Minibinder design against bacterial hemerythrin

Target, bacterial hemerythrin: MRPRSTTSSPPSSTLWAGEGTEPGETEKSRMAIRWTEDLAVGVETIDGQHRDLFDAAASLIEEAGRGGGTGEAAKTVVFLEEYVLNHFALEELYMKRLYYPAFPSHKAEHTAFISYFYDLREAIDRDGATPELAVRLADWIGSWLVEHIGRQDRALGAFLKKSRGQRS

Starting binder: MKSPEEEIEEMVEEVIEVAKEQGIEADSDLVRDVIEIFREKFRTEKGREFDRNYPEITISFLKGMLSVADLEAQ

The predicted pose of the binder on its target:
Amino acid sequence: MRPRSTTSSPPSSTLWAGEGTEPGETEKSRMAIRWTEDLAVGVETIDGQHRDLFDAAASLIEEAGRGGGTGEAAKTVVFLEEYVLNHFALEELYMKRLYYPAFPSHKAEHTAFISYFYDLREAIDRDGATPELAVRLADWIGSWLVEHIGRQDRALGAFLKKSRGQRS
Amino acid sequence: MKSPEEEIEEMVEEVIEVAKEQGIEADSDLVRDVIEIFREKFRTEKGREFDRNYPEITISFLKGMLSVADLEAQ
Repeated sequence: MRPRSTTSSPPSSTLWAGEGTEPGETEKSRMAIRWTEDLAVGVETIDGQHRDLFDAAASLIEEAGRGGGTGEAAKTVVFLEEYVLNHFALEELYMKRLYYPAFPSHKAEHTAFISYFYDLREAIDRDGATPELAVRLADWIGSWLVEHIGRQDRALGAFLKKSRGQRS
Repeated sequence: MKSPEEEIEEMVEEVIEVAKEQGIEADSDLVRDVIEIFREKFRTEKGREFDRNYPEITISFLKGMLSVADLEAQ
């Protein structure tokens, strides 16, 4: 677990080393990819899917590093694609059904993720799920999830809990 | 020959079987609705048809749909 590190945020939102690095350059590939309780948004189905996504990203790195496991890493990339689309579909279902006011802003982040994911997916399709590409994809997914949870999913979670109290 | 509807029903049956192994009783109409949601998401985001069934993913989504219904009923 990365401590919140006392005072200032690290220059990136990835899991953090204590100190001693230039902003944004080196800490990404040194981190454990895992869900922690400080990422919880308070909606079990969303939190559960977040945990599954972090678990899959961590598995991708491990599978790509096993030498004989590039075929397994490629399968994990496909699984991640399917899962993240499913996860976004669930959040968008919540937002549509409950008339979430910030739906356009939240969906725009989902759309941007999908666009970049496909750029990385093309590289993986071309070059294979090498350890380098697997780490790039997994680190990016982990970092993106932390940032997106902070900006968007916490607000959605709060709205969902409030909507429960407003039904008449 | 196997129609798109027959393919969807095979996916539904697989999801129900896996859910039952996990102790979850899933209504086939609800599972079908979830799979159709996935197909629409794939179509709108990727420009291609949904061509794969991962029962664990569908089950995860199903749990979320049931949670939405609970939220609306509150």

All structures and outcomes described here came from computational prediction of the binding interface, not from measurement.

Trial 1. The binder received isoleucine in place of Lys41 and methionine in place of Glu72. Lys41, in helix 2, had lain against target Leu85, Phe88 and Ala89, pairing with Glu92 but sitting near the like-charged Lys107. Glu72, in helix 3, had formed a salt bridge with target Arg97. The variant outperformed the starting design in silico and became the incumbent, the design on which further replacements were made. Ile41 kept the nonpolar contacts and added target Ile114, while Met72 only grazed Tyr94 and Arg164. The pose shifted, bringing binder Leu30 against target Leu93 and Arg97, and binder Asp33 against Lys96. A hydrophobic side chain plausibly suited the greasy patch around position 41, though neither replacement was tested alone.

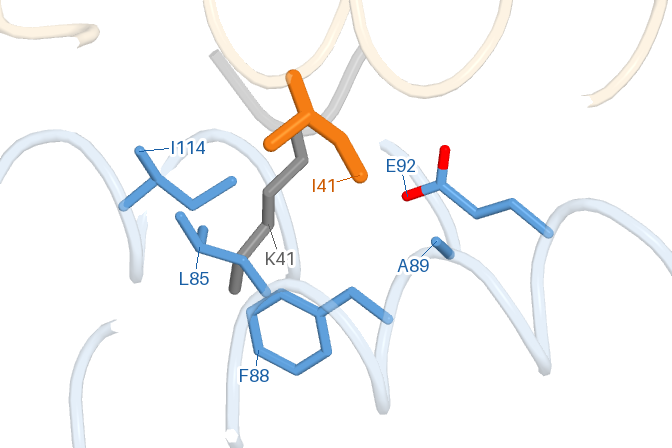
Isoleucine (orange, the new side chain) in place of Lys41 (gray, the old one, overlaid on the new pose), with target Leu85, Phe88, Ala89, Glu92 and Ile114 in blue. Dashes in these pictures mark polar contacts in a single prediction; the text goes by what most predictions agree on, which may be fewer bonds.

Trial 2. Isoleucine went in place of Thr44, a helix 2 residue that had brushed target Thr111, Ile114 and Tyr118. The calculation disfavored the replacement, and it was dropped. Ile44 rested against target Thr111, Ile114 and Ser115, while binder Ile37 lost contact with target Lys96. That loss may have offset the closer local fit, but the contacts gave no firm explanation.

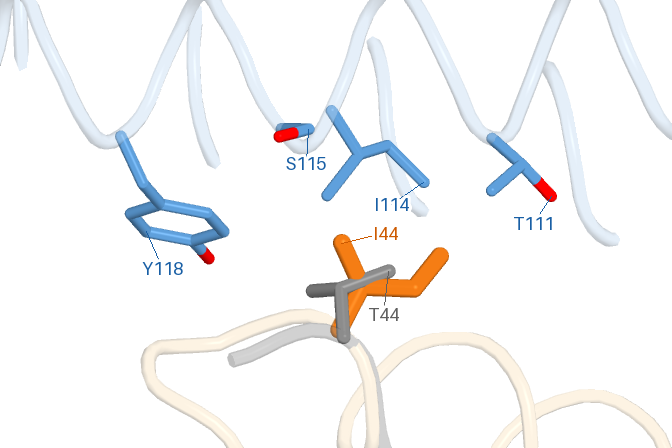
Isoleucine in place of Thr44, with target Thr111, Ile114, Ser115 and Tyr118.

Trial 3. Tryptophan was put in place of Ile41, which had sat among target Leu85, Phe88, Ala89 and Ile114. This variant was a far poorer predicted binder than the incumbent and was discarded. It could not be placed reliably on the target. The indole ring was probably too bulky for a site that had accommodated an aliphatic chain.

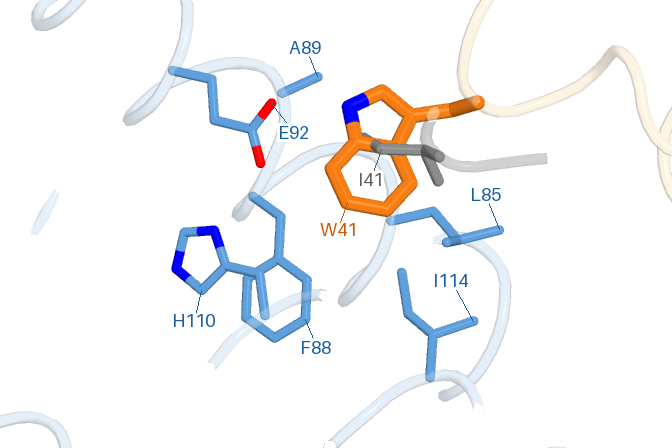
Tryptophan in place of Ile41, with target Leu85, Phe88, Ala89, Glu92, His110 and Ile114.

Trial 4. The binder took leucine in place of Val34, serine in place of Ile37 and tyrosine in place of Phe61. All the old residues had touched target Leu93. Ile37 had also reached Ala89, Glu92 and Lys96, and Phe61, from helix 3, Ala89 and Leu90. The combination was computed to be highly unfavorable, so the incumbent stayed. No dependable binding geometry emerged. Serine removed nonpolar surface and tyrosine brought a hydroxyl to a hydrophobic patch; either could have hurt, as could the larger leucine.

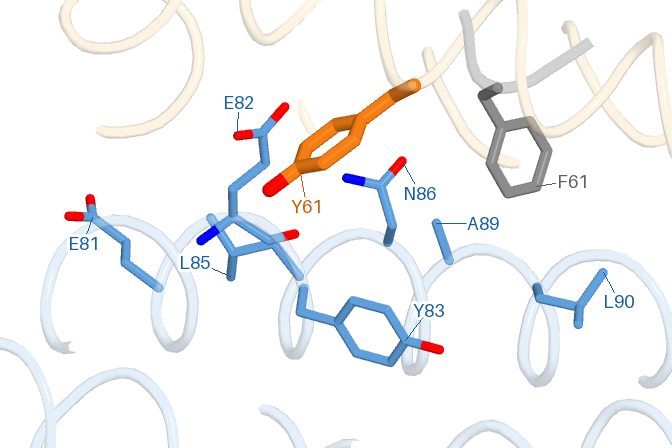
Tyrosine in place of Phe61, overlaid on the earlier pose, with target residues including Asn86, Ala89 and Leu90.

Trial 5. Glycine went in place of Lys46, a residue in the loop after helix 2 that had leaned on target Tyr118. The calculation favored this variant, which became the incumbent. Gly46 made no lasting contact with the target, so new contacts did not account for the gain. Glycine allows backbone angles that other residues find costly and may have eased the turn between the helices.

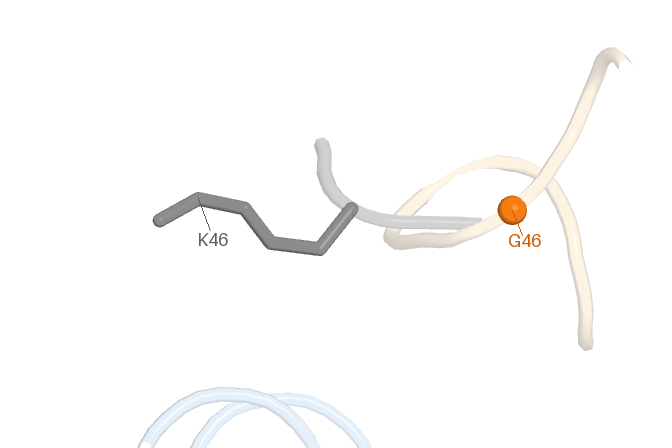
Glycine in place of Lys46, with the old binder overlaid on the new pose and no target residue near enough to draw.

Trial 6. Helix 3 received tyrosine in place of Ile57, phenylalanine in place of Met65 and phenylalanine in place of Leu71. Ile57 had by then no consistent target contact, Met65 had touched target Leu93, and Leu71 had touched Tyr94. The variant underperformed the incumbent in silico and was set aside. Tyr57 stayed clear of the target, Phe65 spread across Leu90, Leu93 and Tyr94, and Phe71 met Val43, Tyr94 and Arg164. Binder Phe61 lost target Asn86. The added rings may have disturbed the seating of the helix, but no single one could be blamed.

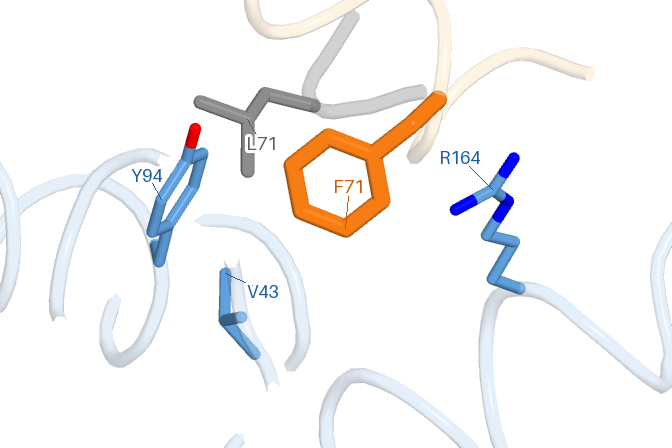
Phenylalanine in place of Leu71, with the old binder overlaid on the new pose, beside target Val43, Tyr94 and Arg164.

Trial 7. Glutamate was put in place of both Asp33 and Ala69. Asp33, in helix 2, had formed salt bridges with target Lys96 and Arg97, while Ala69, in helix 3, had no regular partner. The pair was strongly disfavored by the calculation and was not kept. Glu33 held Arg97 and touched Leu93 but lost Lys96, and Glu69 bonded to target Tyr94 and Arg97. The pose moved, and binder Leu30 and Val34 came away from target Leu93. The longer acid at position 33, or competition between the glutamates for Arg97, may have displaced helix 2.

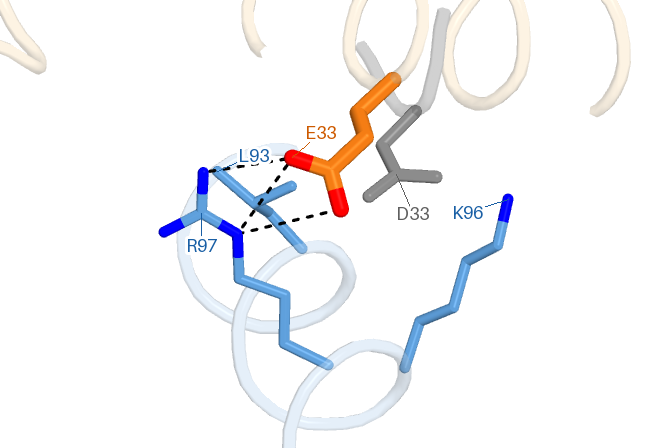
Glutamate in place of Asp33, with target Leu93, Lys96 and Arg97.

Trial 8. Phenylalanine in place of Leu71, which had rested on target Tyr94, was tried alone. The result was a poorer predicted binder, and the incumbent remained. Phe71 left Tyr94 and only skimmed target Arg164, and binder Phe61 again lost target Asn86. The ring seemed to fit this end of the helix less well than leucine, which could also explain the outcome of trial 6.

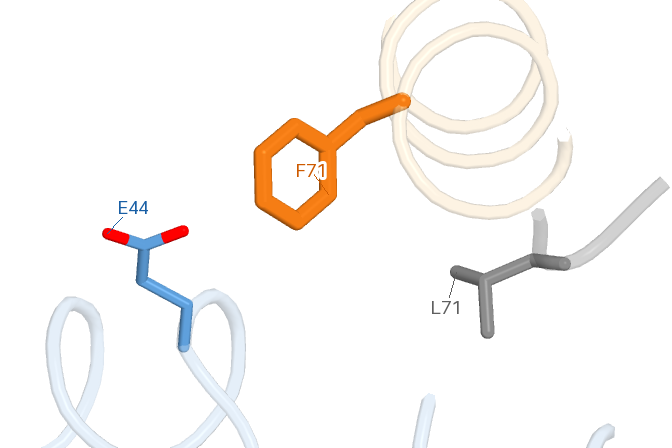
Phenylalanine in place of Leu71, with the old binder overlaid on the new pose, near target Glu44.

Trial 9. The binder received leucine in place of Ile41 and alanine in place of Gly64. Ile41 had contacted target Leu85, Phe88, Ala89 and Ile114; Gly64, in helix 3, had no persistent contact. These replacements were computed to be unfavorable and were dropped. Leu41 kept its predecessor's partners except Leu85, and Ala64 found none. Binder Glu40 gained a salt bridge with target Lys107, while binder Phe61 lost Asn86. The contacts did not show which replacement was responsible.

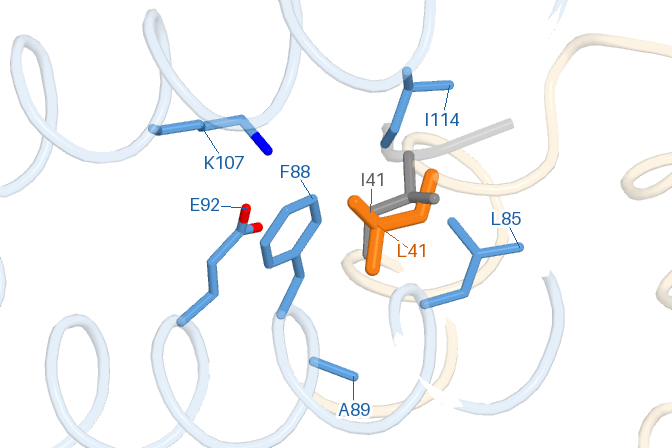
Leucine in place of Ile41, with target Leu85, Phe88, Ala89, Glu92, Lys107 and Ile114.

Trial 10. Isoleucine in place of Thr44 was combined with alanine in place of Ser67. Thr44 had lightly touched target Thr111 and Ile114, and Ser67, in helix 3, had not engaged the target. The variant performed about level with the incumbent in silico and was not adopted. Ile44 lay against target Ile114 and Ser115, while Ala67 remained free. The extra nonpolar contact apparently offered little in this setting.

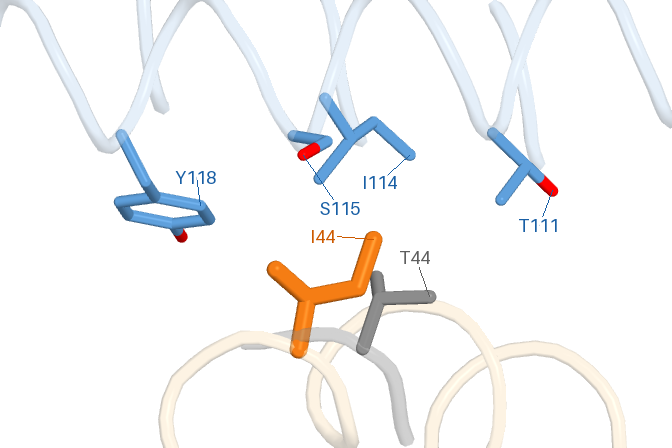
Isoleucine in place of Thr44, with target Thr111, Ile114, Ser115 and Tyr118.

Trial 11. Tyrosine went in place of Glu36 and arginine in place of Phe61. Glu36, in helix 2, had paired with target Lys96, and Phe61 had covered Asn86, Ala89, Leu90 and Leu93. The variant underperformed by a wide margin in silico and was discarded. Tyr36 made no stable contact, and Arg61 offered only a hydrogen bond to Asn86. Binder Asp33 also lost its salt bridge with target Lys96. Exchanging a central aromatic ring for a charge was probably costly, although the lost ion pairs may have contributed.

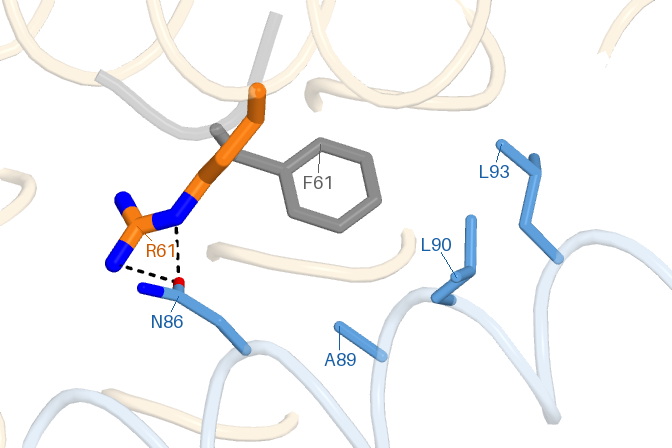
Arginine in place of Phe61, with target Asn86, Ala89, Leu90 and Leu93.

Trial 12. The binder took isoleucine in place of Thr44, phenylalanine in place of Met65 and glutamate in place of Ala69. Thr44 had grazed target Thr111 and Ile114, Met65 had touched Leu93, and Ala69 had lacked a steady partner. This was a better predicted binder, and it became the incumbent. Ile44 contacted target Thr111, Ile114 and Ser115, Phe65 covered Leu90, Leu93 and Tyr94, and Glu69 hydrogen-bonded to Tyr94, though binder Ile41 lost Phe88. Each replacement had appeared in a variant that underperformed, so context evidently mattered. Broader coverage around Tyr94 was a plausible source of the gain, but the credit could not be divided.

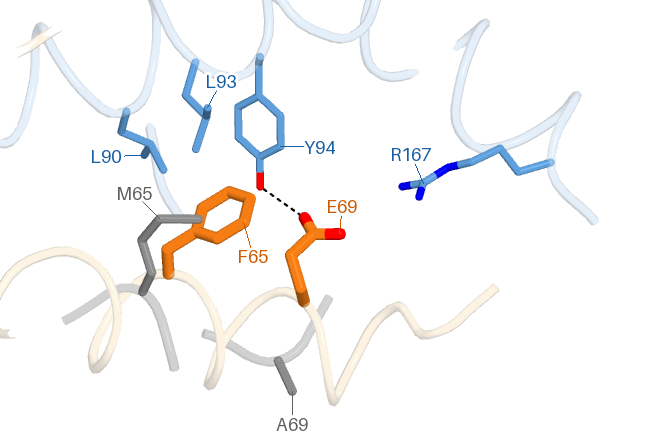
Phenylalanine in place of Met65 and glutamate in place of Ala69, with target Leu90, Leu93, Tyr94 and Arg167.

Trial 13. Leucine was put in place of both Ile41 and Val68, with phenylalanine in place of Leu71. Ile41 had contacted target Leu85, Ala89 and Ile114, Val68 in helix 3 had brushed Thr45 and Tyr94, and Leu71 no longer had a consistent contact. The calculation heavily disfavored the set, leaving the incumbent unchanged. Leu41 traded Leu85 for Phe88, Leu68 met target Thr45, Leu90 and Tyr94, and Phe71 reached Val43, Lys161 and Arg164. Binder Ile37 lost target Lys96. Despite the new contacts, extra bulk on helix 3 may have strained the fit of helix 2.

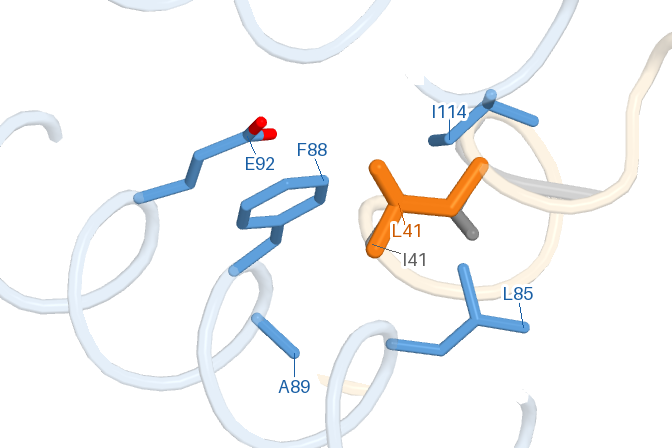
Leucine in place of Ile41, with target Leu85, Phe88, Ala89, Glu92 and Ile114.

Trial 14. The binder received tyrosine in place of Asp33 and serine in place of Phe65. Asp33 had paired with target Lys96 and Arg97, and Phe65 had lain across Leu90, Leu93 and Tyr94. The change was computed to be very unfavorable and was not kept. The prediction failed to settle on a trustworthy complex, probably because an electrostatic anchor and a hydrophobic one were removed together.

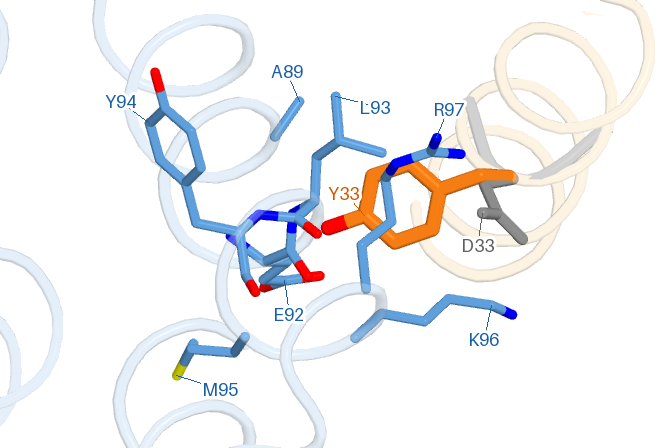
Tyrosine in place of Asp33, overlaid on the earlier pose, with target residues including Leu93, Lys96 and Arg97.

Trial 15. Leucine went in place of Ile41, which had touched target Leu85, Ala89 and Ile114, with nothing else altered. The calculation was essentially indifferent, and isoleucine was retained. Leu41 contacted Phe88 instead of Leu85, and binder Ile44 gained target Tyr118. The site seemed to accept either isomer, which pointed to the accompanying replacements as the likelier problem in trials 9 and 13.

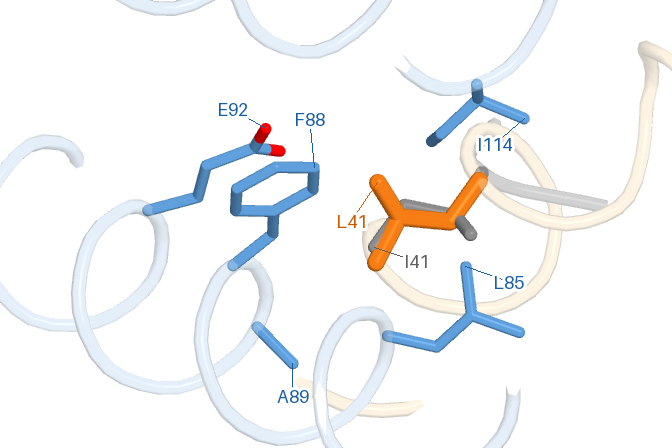
Leucine in place of Ile41, with target Leu85, Phe88, Ala89, Glu92 and Ile114.

Trial 16. Arginine was put in place of Ile41 and isoleucine in place of Val68. Ile41 had sat against target Leu85, Ala89 and Ile114, while Val68 had skimmed Thr45 and Tyr94. A much poorer predicted binder resulted, and the incumbent stood. Arg41 formed a salt bridge with target Glu92 but lost Ala89, and Ile68 touched Thr45 and Leu90. Binder Ile37, Phe42 and Ile44 lost target Lys96, Leu85 and Ile114, respectively. A long, charged side chain may have loosened helix 2, though added bulk at position 68 could share the blame.

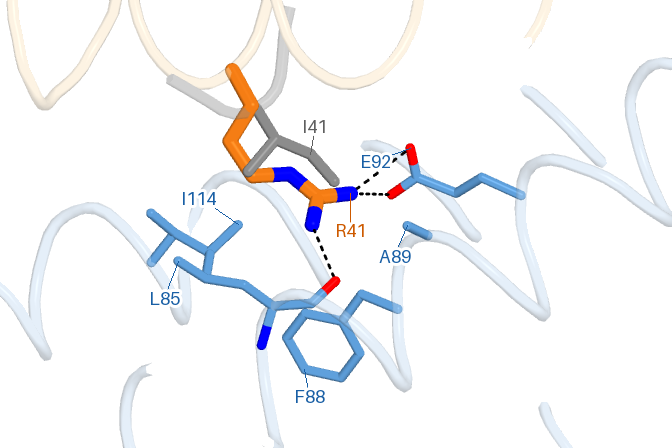
Arginine in place of Ile41, with target Leu85, Phe88, Ala89, Glu92 and Ile114.

The best design overall came from trial 12 and carried Ile41, Ile44, Gly46, Phe65, Glu69 and Met72. It far outperformed the starting binder in silico, with a confidently predicted interface.

Final binder: MKSPEEEIEEMVEEVIEVAKEQGIEADSDLVRDVIEIFREIFRIEGGREFDRNYPEITISFLKGFLSVEDLMAQ

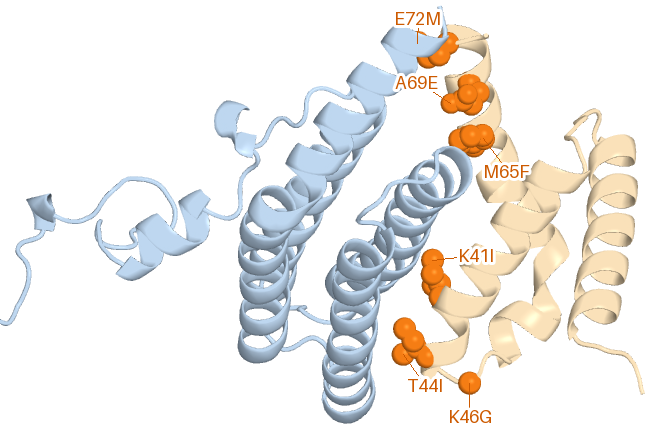
The final complex, with the target in pale blue, the binder in pale orange and the side chains that differ from the start as orange spheres.

For this target, the predictions favored a hydrophobic face with acidic residues along its edge. On binder helix 2, Leu30, Val34 and Ile37 gathered around target Leu93, while Phe38, Ile41 and Phe42 covered Leu85, Asn86 and Ala89. Position 41 suited a medium aliphatic side chain, isoleucine or leucine, reaching target Ile114. On helix 3, Phe61 and Phe65 supplied aromatic rings for target Ala89, Leu90, Leu93 and Tyr94. At the edge, binder Asp33 and Glu36 paired with target Lys96, Asp33 also held Arg97, and Glu69 bonded to Tyr94. Glycine was favored over lysine at loop position 46, whereas Ile44 was favored only alongside Phe65 and Glu69.

The calculation disfavored tryptophan at binder position 41 and phenylalanine at 71, each tested alone. It also disfavored combinations that put arginine at 41, put polar or charged groups at 37, 61 or 65, replaced Asp33 or Glu36, or enlarged Val68, although those effects were never isolated. Added contacts and new salt bridges did not reliably improve predicted binding, particularly when existing contacts along helix 2 were lost.